Client: What surface of the target does the binder cover?

Consultant: A long, largely hydrophobic helical face on a Chryseolinea protein that contains a signal transduction histidine kinase dimerisation/phosphoacceptor domain. The binder, a 65-residue minibinder, lays two helices along it. The structures and binding effects discussed here are all computed, with no experimental test.

Client: The target sequence is MLNTSQNEDYQKALNHLAFSISHRFRKPIATMLGLLELIRLDLLKEHEHAQAILDLRICLDELDRYTRELGCLIHREQIKVTGCGGSID

The starting binder is NKIKKLAKAIANDFKDTQVYLQEIIETLKEIKEEAKEGEGKEEEEEIIEDLLRKLEKRLKFLQNL

Predicted complex (target, then binder):
């Protein structure tokens, strides 16, 4: 039988981790939105516009890393539950 | 079921992120169409196409958690 109190503590830890990961996405998202607004409004000089496009790629690379990290975390937790029989028969 | 619960909690926390990603994608599509009409913007268009491809893949991943 599962210990309900231990499951609740585990769920709280997972929720904190999920929140922490989602919070990391906020900065690159806000940066991309700001850069796109400047590009849309044509407020950048030519060299600034070129750099803004490159900065969008940098932001996307950061998002890509965080998304892959999230996928790995979910997979790792899935393995723990499915194979939680670290039981040795 | 714990894995589904974790994935659901993450998806809920990312709901605003998904909205903002959709806005970013739509804005990039607008900029791409403007770049198509401009001469000498082939490199910018290619970079925007790559950004769109990657962003749509990431949005789809988050929507299917």
């Amino acid at each position: 039988m599962l210990n309900t109190s231990q499951n609740e503590d585990y769920q709280k830890a997972l929720n904190h981790l999920a929140f922490s990961i989602s919070h990391r996405f906020r900065k690159p998202i806000a940066t991309m939105l700001g850069l796109l607004e400047l590009i849309r409004l044509d407020l950048l000089k030519e060299h600034e516009h070129a750099q803004a496009i490159l900065d969008l790629r940098i932001c996307l690379d950061e998002l890509d890393r965080y998304t892959r990290e999230l996928g790995c975390l979910i997979h790792r937790e899935q393995i723990k539950v499915t194979g939680c029989g670290g039981s040795i028969d | 079921n714990k894995i589904k619960k974790l994935a659901k909690a993450i998806a809920n926390d990312f709901k605003d992120t998904q909205v903002y990603l959709q806005e970013i994608i739509e804005t990039l599509k607008e900029i791409k169409e403007e770049a198509k009409e401009g001469e000498g913007k082939e490199e910018e268009e290619e970079i925007i196409e790559d950004l769109l491809r990657k962003l749509e893949k990431r949005l789809k991943f988050l929507q299917n958690l």

Each variant puts substitutions into the template, the best binder so far. Binder Y20 touches target I29 and L33, and binder L21 touches I29. Tell me if Y20E with L21R compromises binding.

Consultant: Yes, predicted binding is compromised. E20 keeps only target L33, and R21 hardly reaches I29. Charged side chains probably make poor cover for this hydrophobic patch.

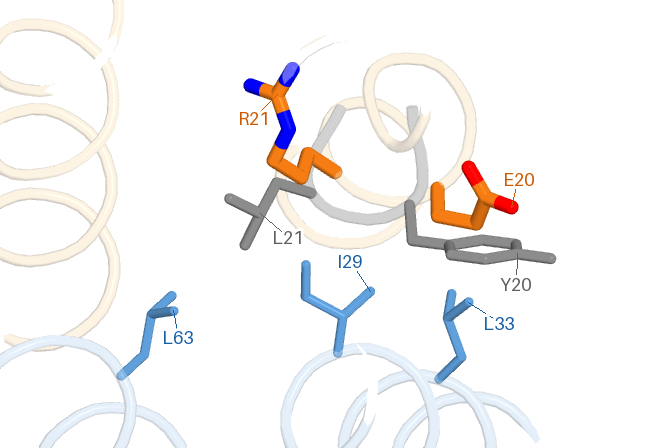
Y20E and L21R beside target I29, L33 and L63, with old side chains gray, new ones orange and target residues blue. Here and below, any dashes link polar atoms that lie close in one sampled model; only those that persist from model to model count as bonds in the text.

Client: Binder F14 sits against target I21, S22, F25 and L70, and binder E44 against H49 and I53. Suppose F14M and E44L are introduced. What happens?

Consultant: Binding would probably weaken greatly. No reliable bound structure emerges, so contacts cannot explain the loss.

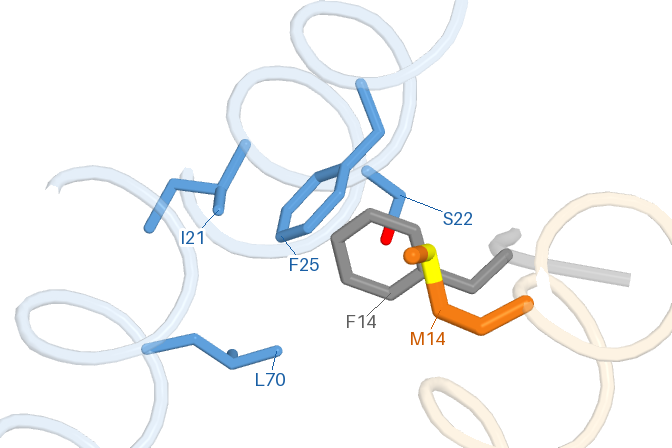
F14M with target I21, S22, F25 and L70.

Client: Tell me plainly whether L6M with F14Y helps or harms. Binder L6 touches target L14, and F14 has the contacts just named.

Consultant: Harms, by prediction. M6 keeps target L14, while Y14 loses I21. The added hydroxyl may fit poorly there, though either substitution could be responsible.

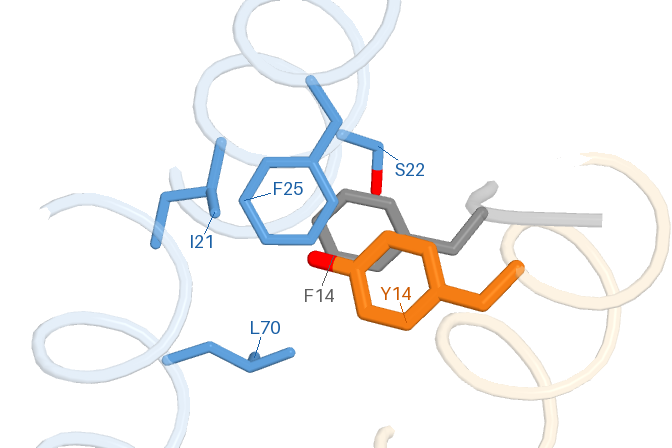
F14Y among target I21, S22, F25 and L70.

Client: Binder D13 grazes target A18, F19 and S22, while binder L21 meets I29. Do D13L and L21V compromise binding?

Consultant: Yes, it is predicted to weaken. The binder's placement becomes uncertain, leaving the cause open.

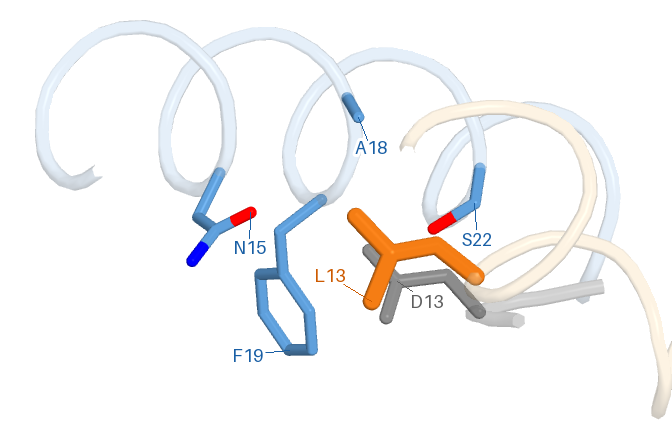
D13L near target N15, A18, F19 and S22.

Client: Suppose F14M, in the pocket by target F25, comes with L62N. Binder L62 only brushes target L70.

Consultant: Binding would probably weaken. M14 keeps target S22 and F25 but loses I21 and L70, and N62 scarcely reaches F25. Reduced hydrophobic cover from the pair is a possible reason.

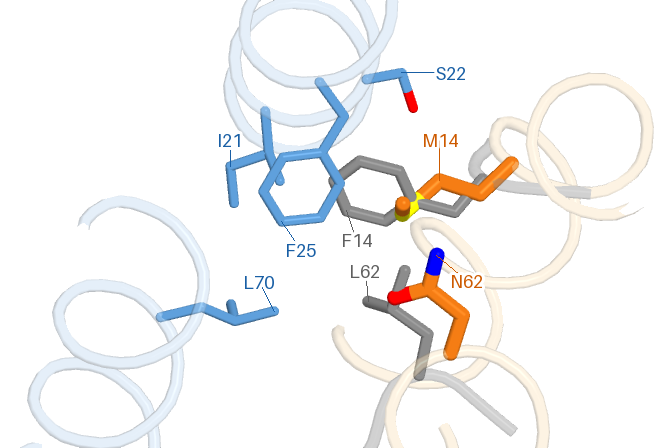
F14M and L62N with target I21, S22, F25 and L70.

Client: Does F14H in that pocket, with L21F over target I29, help or harm?

Consultant: The prediction is harm. H14 retains only target F25 and L70, while F21 keeps I29 and adds L63. A polar ring may suit the pocket badly, but its effect is not isolated.

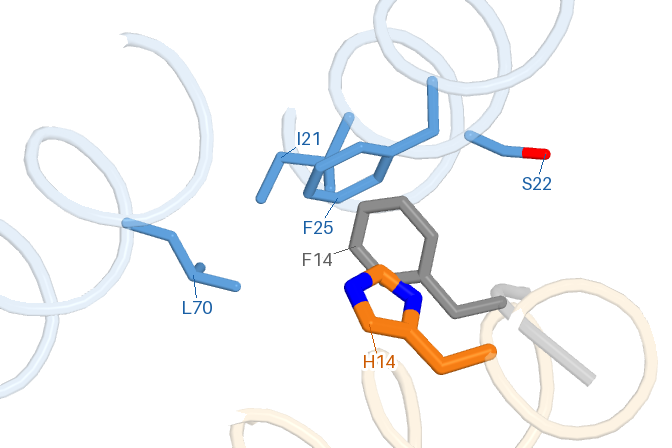
F14H beside target I21, S22, F25 and L70.

Client: Binder I24 nestles among target I29, M32, L33 and L36. Tell me if I24S, with F14S in the neighbouring pocket, compromises binding.

Consultant: Yes, severely, according to the prediction, and no dependable complex appears. Two small polar serines plausibly leave too much hydrophobic surface uncovered.

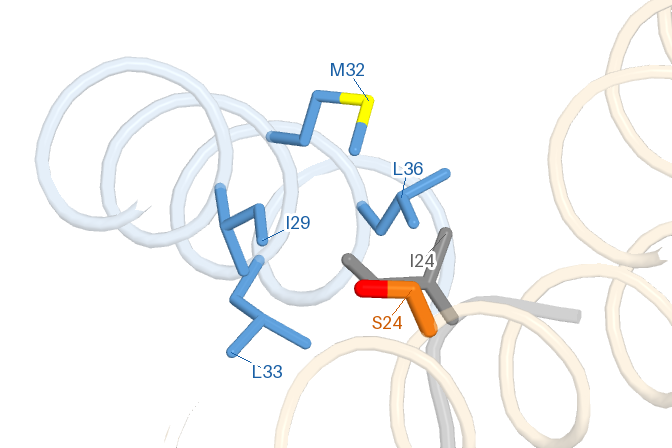
I24S with target I29, M32, L33 and L36.

Client: Binder E30 grazes target R40. Binder R58 touches target T67 and forms a salt bridge with D64. What would E30F and R58P do?

Consultant: Probably very little, and the template stays. F30 lies against target R40, and P58 trades the salt bridge for contact with L63. New packing may offset that loss and proline's usual cost in a helix.

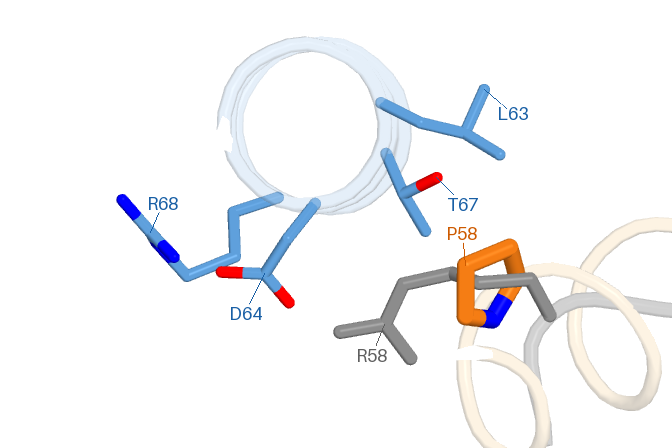
R58P near target L63, D64, T67 and R68.

Client: Binder T17 touches target F25 and I29, and binder L51 touches L56, R57 and L60. Tell me plainly whether T17N with L51M helps or harms.

Consultant: Helps, by prediction, and both enter the template. N17 gives up target F25, keeps I29 and hydrogen-bonds to the backbone of S22. Binder D13 also bonds to that serine, while M51 keeps the same neighbours. The added polar pairing may explain the gain, though methionine could contribute.

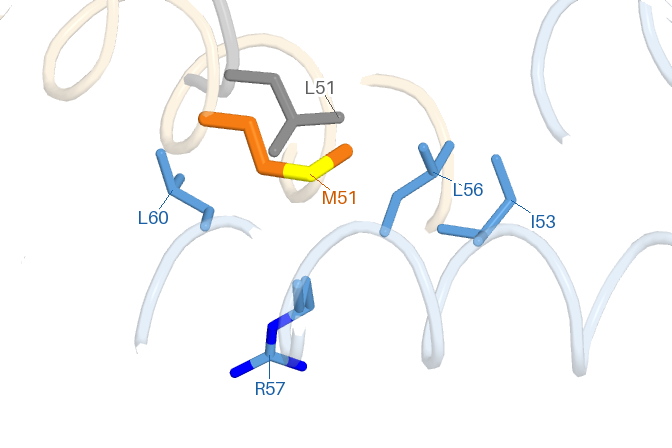
L51M against target I53, L56, R57 and L60.

Client: Binder L28 meets target L36, and binder I47 meets I53 and R57. Do L28I and I47L compromise binding?

Consultant: Yes, predicted binding drops. I28 keeps target L36, but L47 loses R57, and binder E44 loses its hydrogen bond to target H49. These swaps preserve size, so branching probably matters.

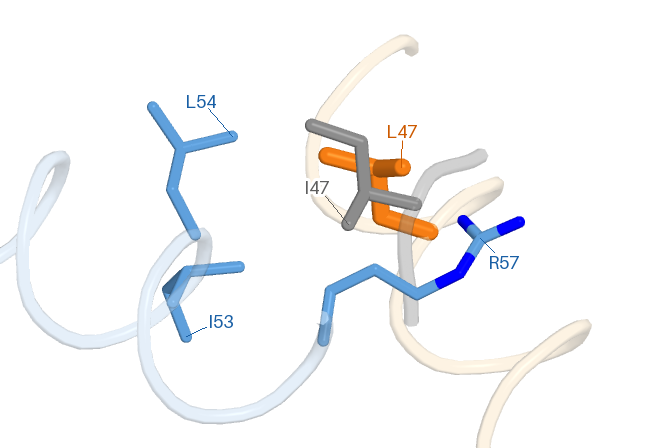
I47L beside target I53, L54 and R57.

Client: Binder N17 bonds to target S22, and binder I31 touches target I39. Suppose N17I and I31R are introduced.

Consultant: Binding would probably weaken. I17 touches target F25 and I29 but cannot make the side-chain hydrogen bond. R31 leaves I39 to bond with target H49. Either exchange could cost more than it returns.

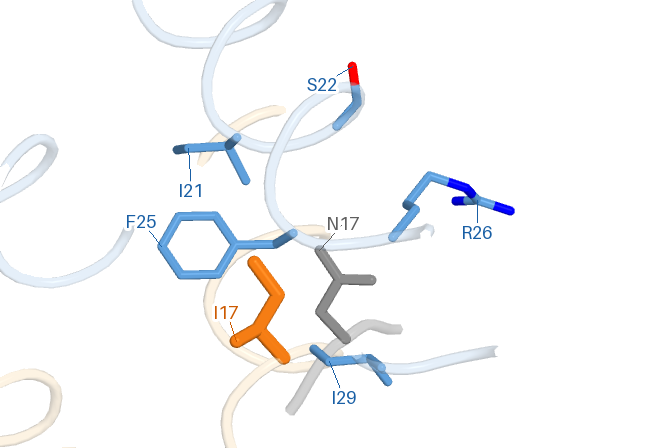
N17I with target I21, S22, F25, R26 and I29.

Client: Binder I24 sits in the cluster around target M32, while binder K41, in the loop, has no lasting target contact. Does I24L with K41H help or harm?

Consultant: It is predicted to harm badly, with no trustworthy bound arrangement. The cluster may need isoleucine's shape, but an effect on the loop cannot be excluded.

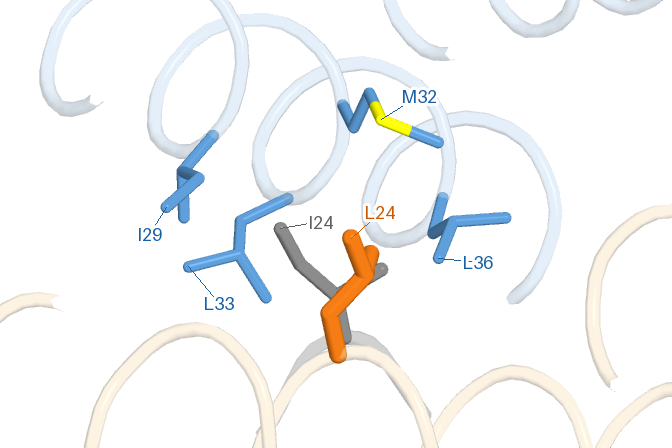
I24L among target I29, M32, L33 and L36.

Client: Binder K2 hydrogen-bonds to target N7, and binder L28 touches target L36. Tell me if K2H with L28W compromises binding.

Consultant: No, predicted binding is about unchanged, and the template stays. H2 rests on target Y10, and W28 reaches both L36 and I53. Extra packing may balance the hydrogen bonds lost to target N7, S22 and H49.

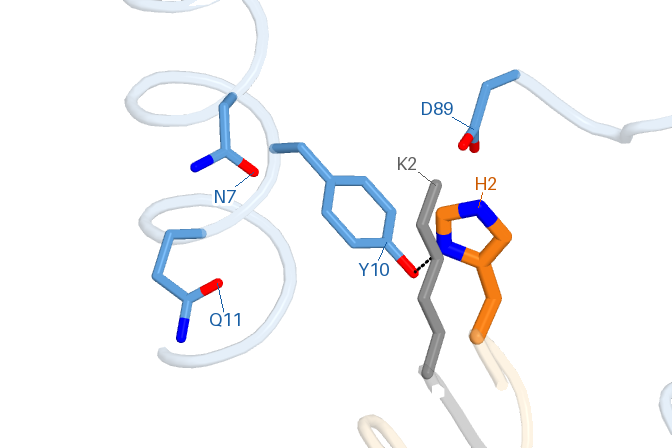
K2H near target N7, Y10, Q11 and D89.

Client: Binder L55 touches target L60, and binder L62 skims F25 and L70. What would happen with L55V and L62M?

Consultant: Binding would probably weaken. M62 settles against target F25, but V55 hardly reaches M32 or L60. Valine may be too short for the gap.

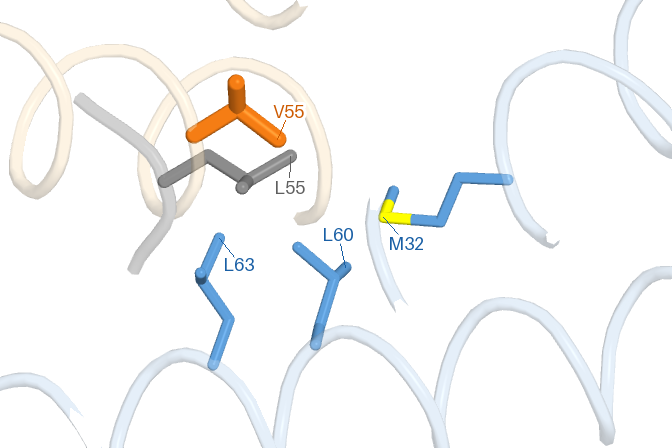
L55V with target M32, L60 and L63.

Client: Binder D13 touches target F19 and bonds to S22. Binder R58 touches target T67 and pairs with D64. Tell me plainly whether D13A with R58K helps or harms.

Consultant: Helps, in the prediction, and both are carried forward. A13 fits against target A18 and F19, bonding to S22 through its own backbone. K58 keeps the salt bridge and T67 while adding target L60 and L63. The pair seems to improve packing without sacrificing polar partners.

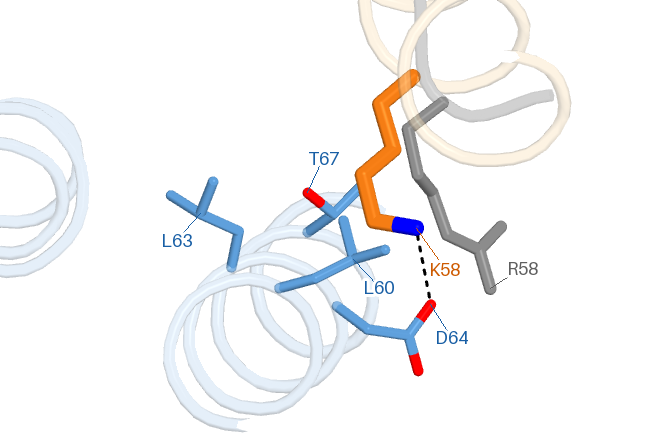
R58K against target L60, L63, D64 and T67.

Client: Binder F61 covers target T67 and L70, and F14 still fills the pocket by target F25. Do F14Y and F61H compromise binding?

Consultant: Yes, the predicted loss is large. H61 has no stable target contact, Y14 loses target S22, and binder N17 loses its bond to that serine. More polar rings probably suit this region poorly.

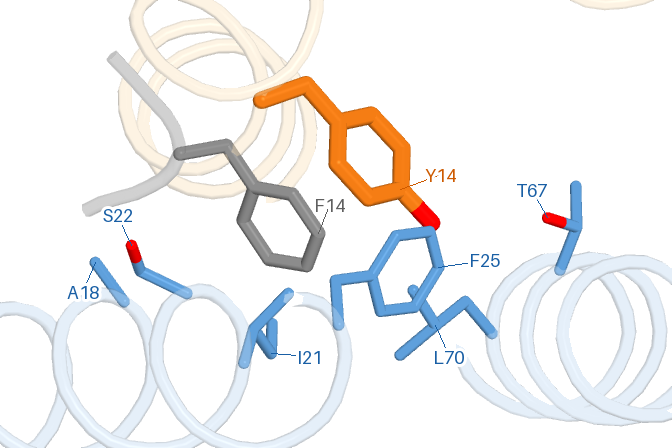
F14Y among target A18, I21, S22, F25, T67 and L70.

Client: Binder A9 touches target L14 and N15, and binder K54 touches L60. Suppose A9S and K54Y are introduced.

Consultant: Binding would probably weaken sharply. Yet S9 hydrogen-bonds to target N15, and Y54 to D64 and the backbone of L60. Binder I47 and M51 both lose target R57, and removing a positive charge near acidic residues may also hurt.

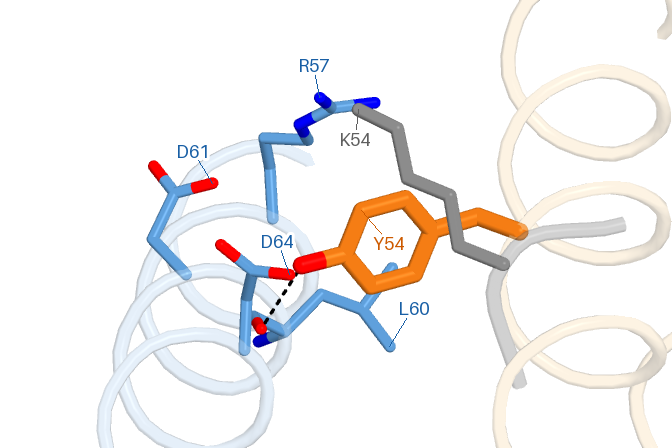
K54Y beside target R57, L60, D61 and D64.

Client: Does F14I in the pocket, with I31L at target I39, help or harm?

Consultant: Harms, by prediction. The binder shifts, and I14 retains only target I21, while L31 keeps I39. Isoleucine, branched near the backbone, may lack the reach to meet target F25.

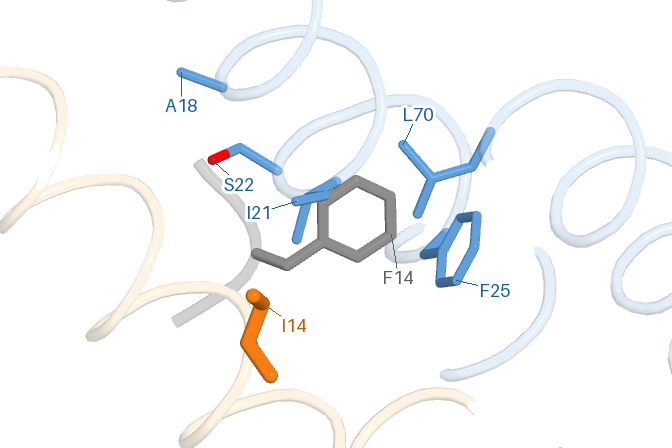
F14I with target A18, I21, S22, F25 and L70.

Client: Binder F14 touches target I21, S22, F25 and L70, and binder K54 touches L60. Tell me if F14M with K54R compromises binding.

Consultant: It doesn't; predicted binding strengthens, and both join the template. R54 keeps target L60 and forms salt bridges with D61 and D64. M14 holds S22 and F25, while binder I10 picks up target A18 and I21. The salt bridges are a plausible cause. F14M also appears in weaker variants, so its own contribution is unresolved.

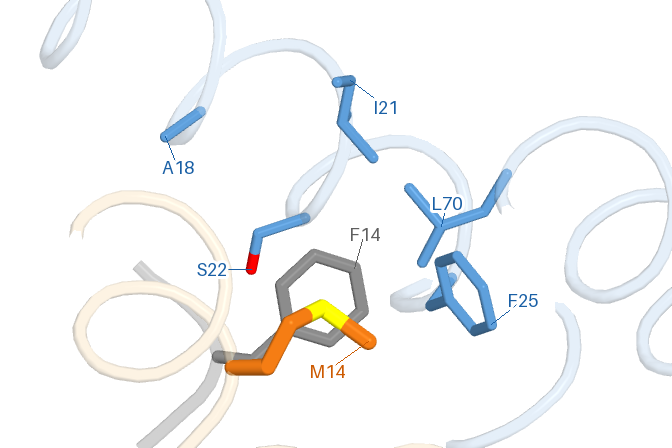
F14M among target A18, I21, S22, F25 and L70.

Client: Which design is best overall?

Consultant: That last variant, carrying D13A, F14M, T17N, L51M, K54R and R58K. Its predicted binding is far better than the starting binder's, and its interface is modelled with confidence.

Its sequence is NKIKKLAKAIANAMKDNQVYLQEIIETLKEIKEEAKEGEGKEEEEEIIEDMLRRLEKKLKFLQNL

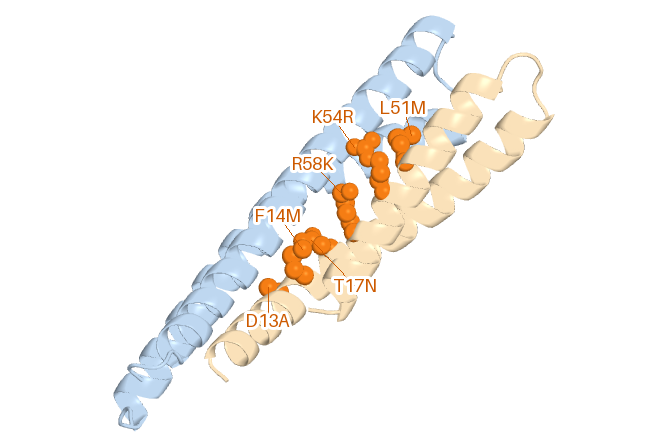
The final complex, with the target pale blue, the binder pale orange and side chains that differ from the start as orange spheres.

Client: So what does this target want from a binder?

Consultant: The predictions favor a hydrophobic strip with selected polar partners, though paired substitutions leave individual preferences tentative. On the binder's first helix, I10 and methionine or phenylalanine at 14 cover the region around target I21, F25 and L70. Y20, L21 and especially I24 cover the patch around target I29, with I31 on target I39. A small A13 and a hydrogen-bonding N17 suit target S22.

On the second helix, the predictions favor I47, M51 and L55 along target I53 to L60, and F61 over target T67 and L70. Long, positive side chains at binder 54 and 58 suit target D61 and D64, while binder E44 pairs with target H49.

They disfavor charged or polar groups within the hydrophobic strip, shortened side chains at binder 21, 24 or 55, and casual swaps between leucine and isoleucine. Extra hydrogen bonds alone do not assure better predicted binding when the surrounding fit suffers.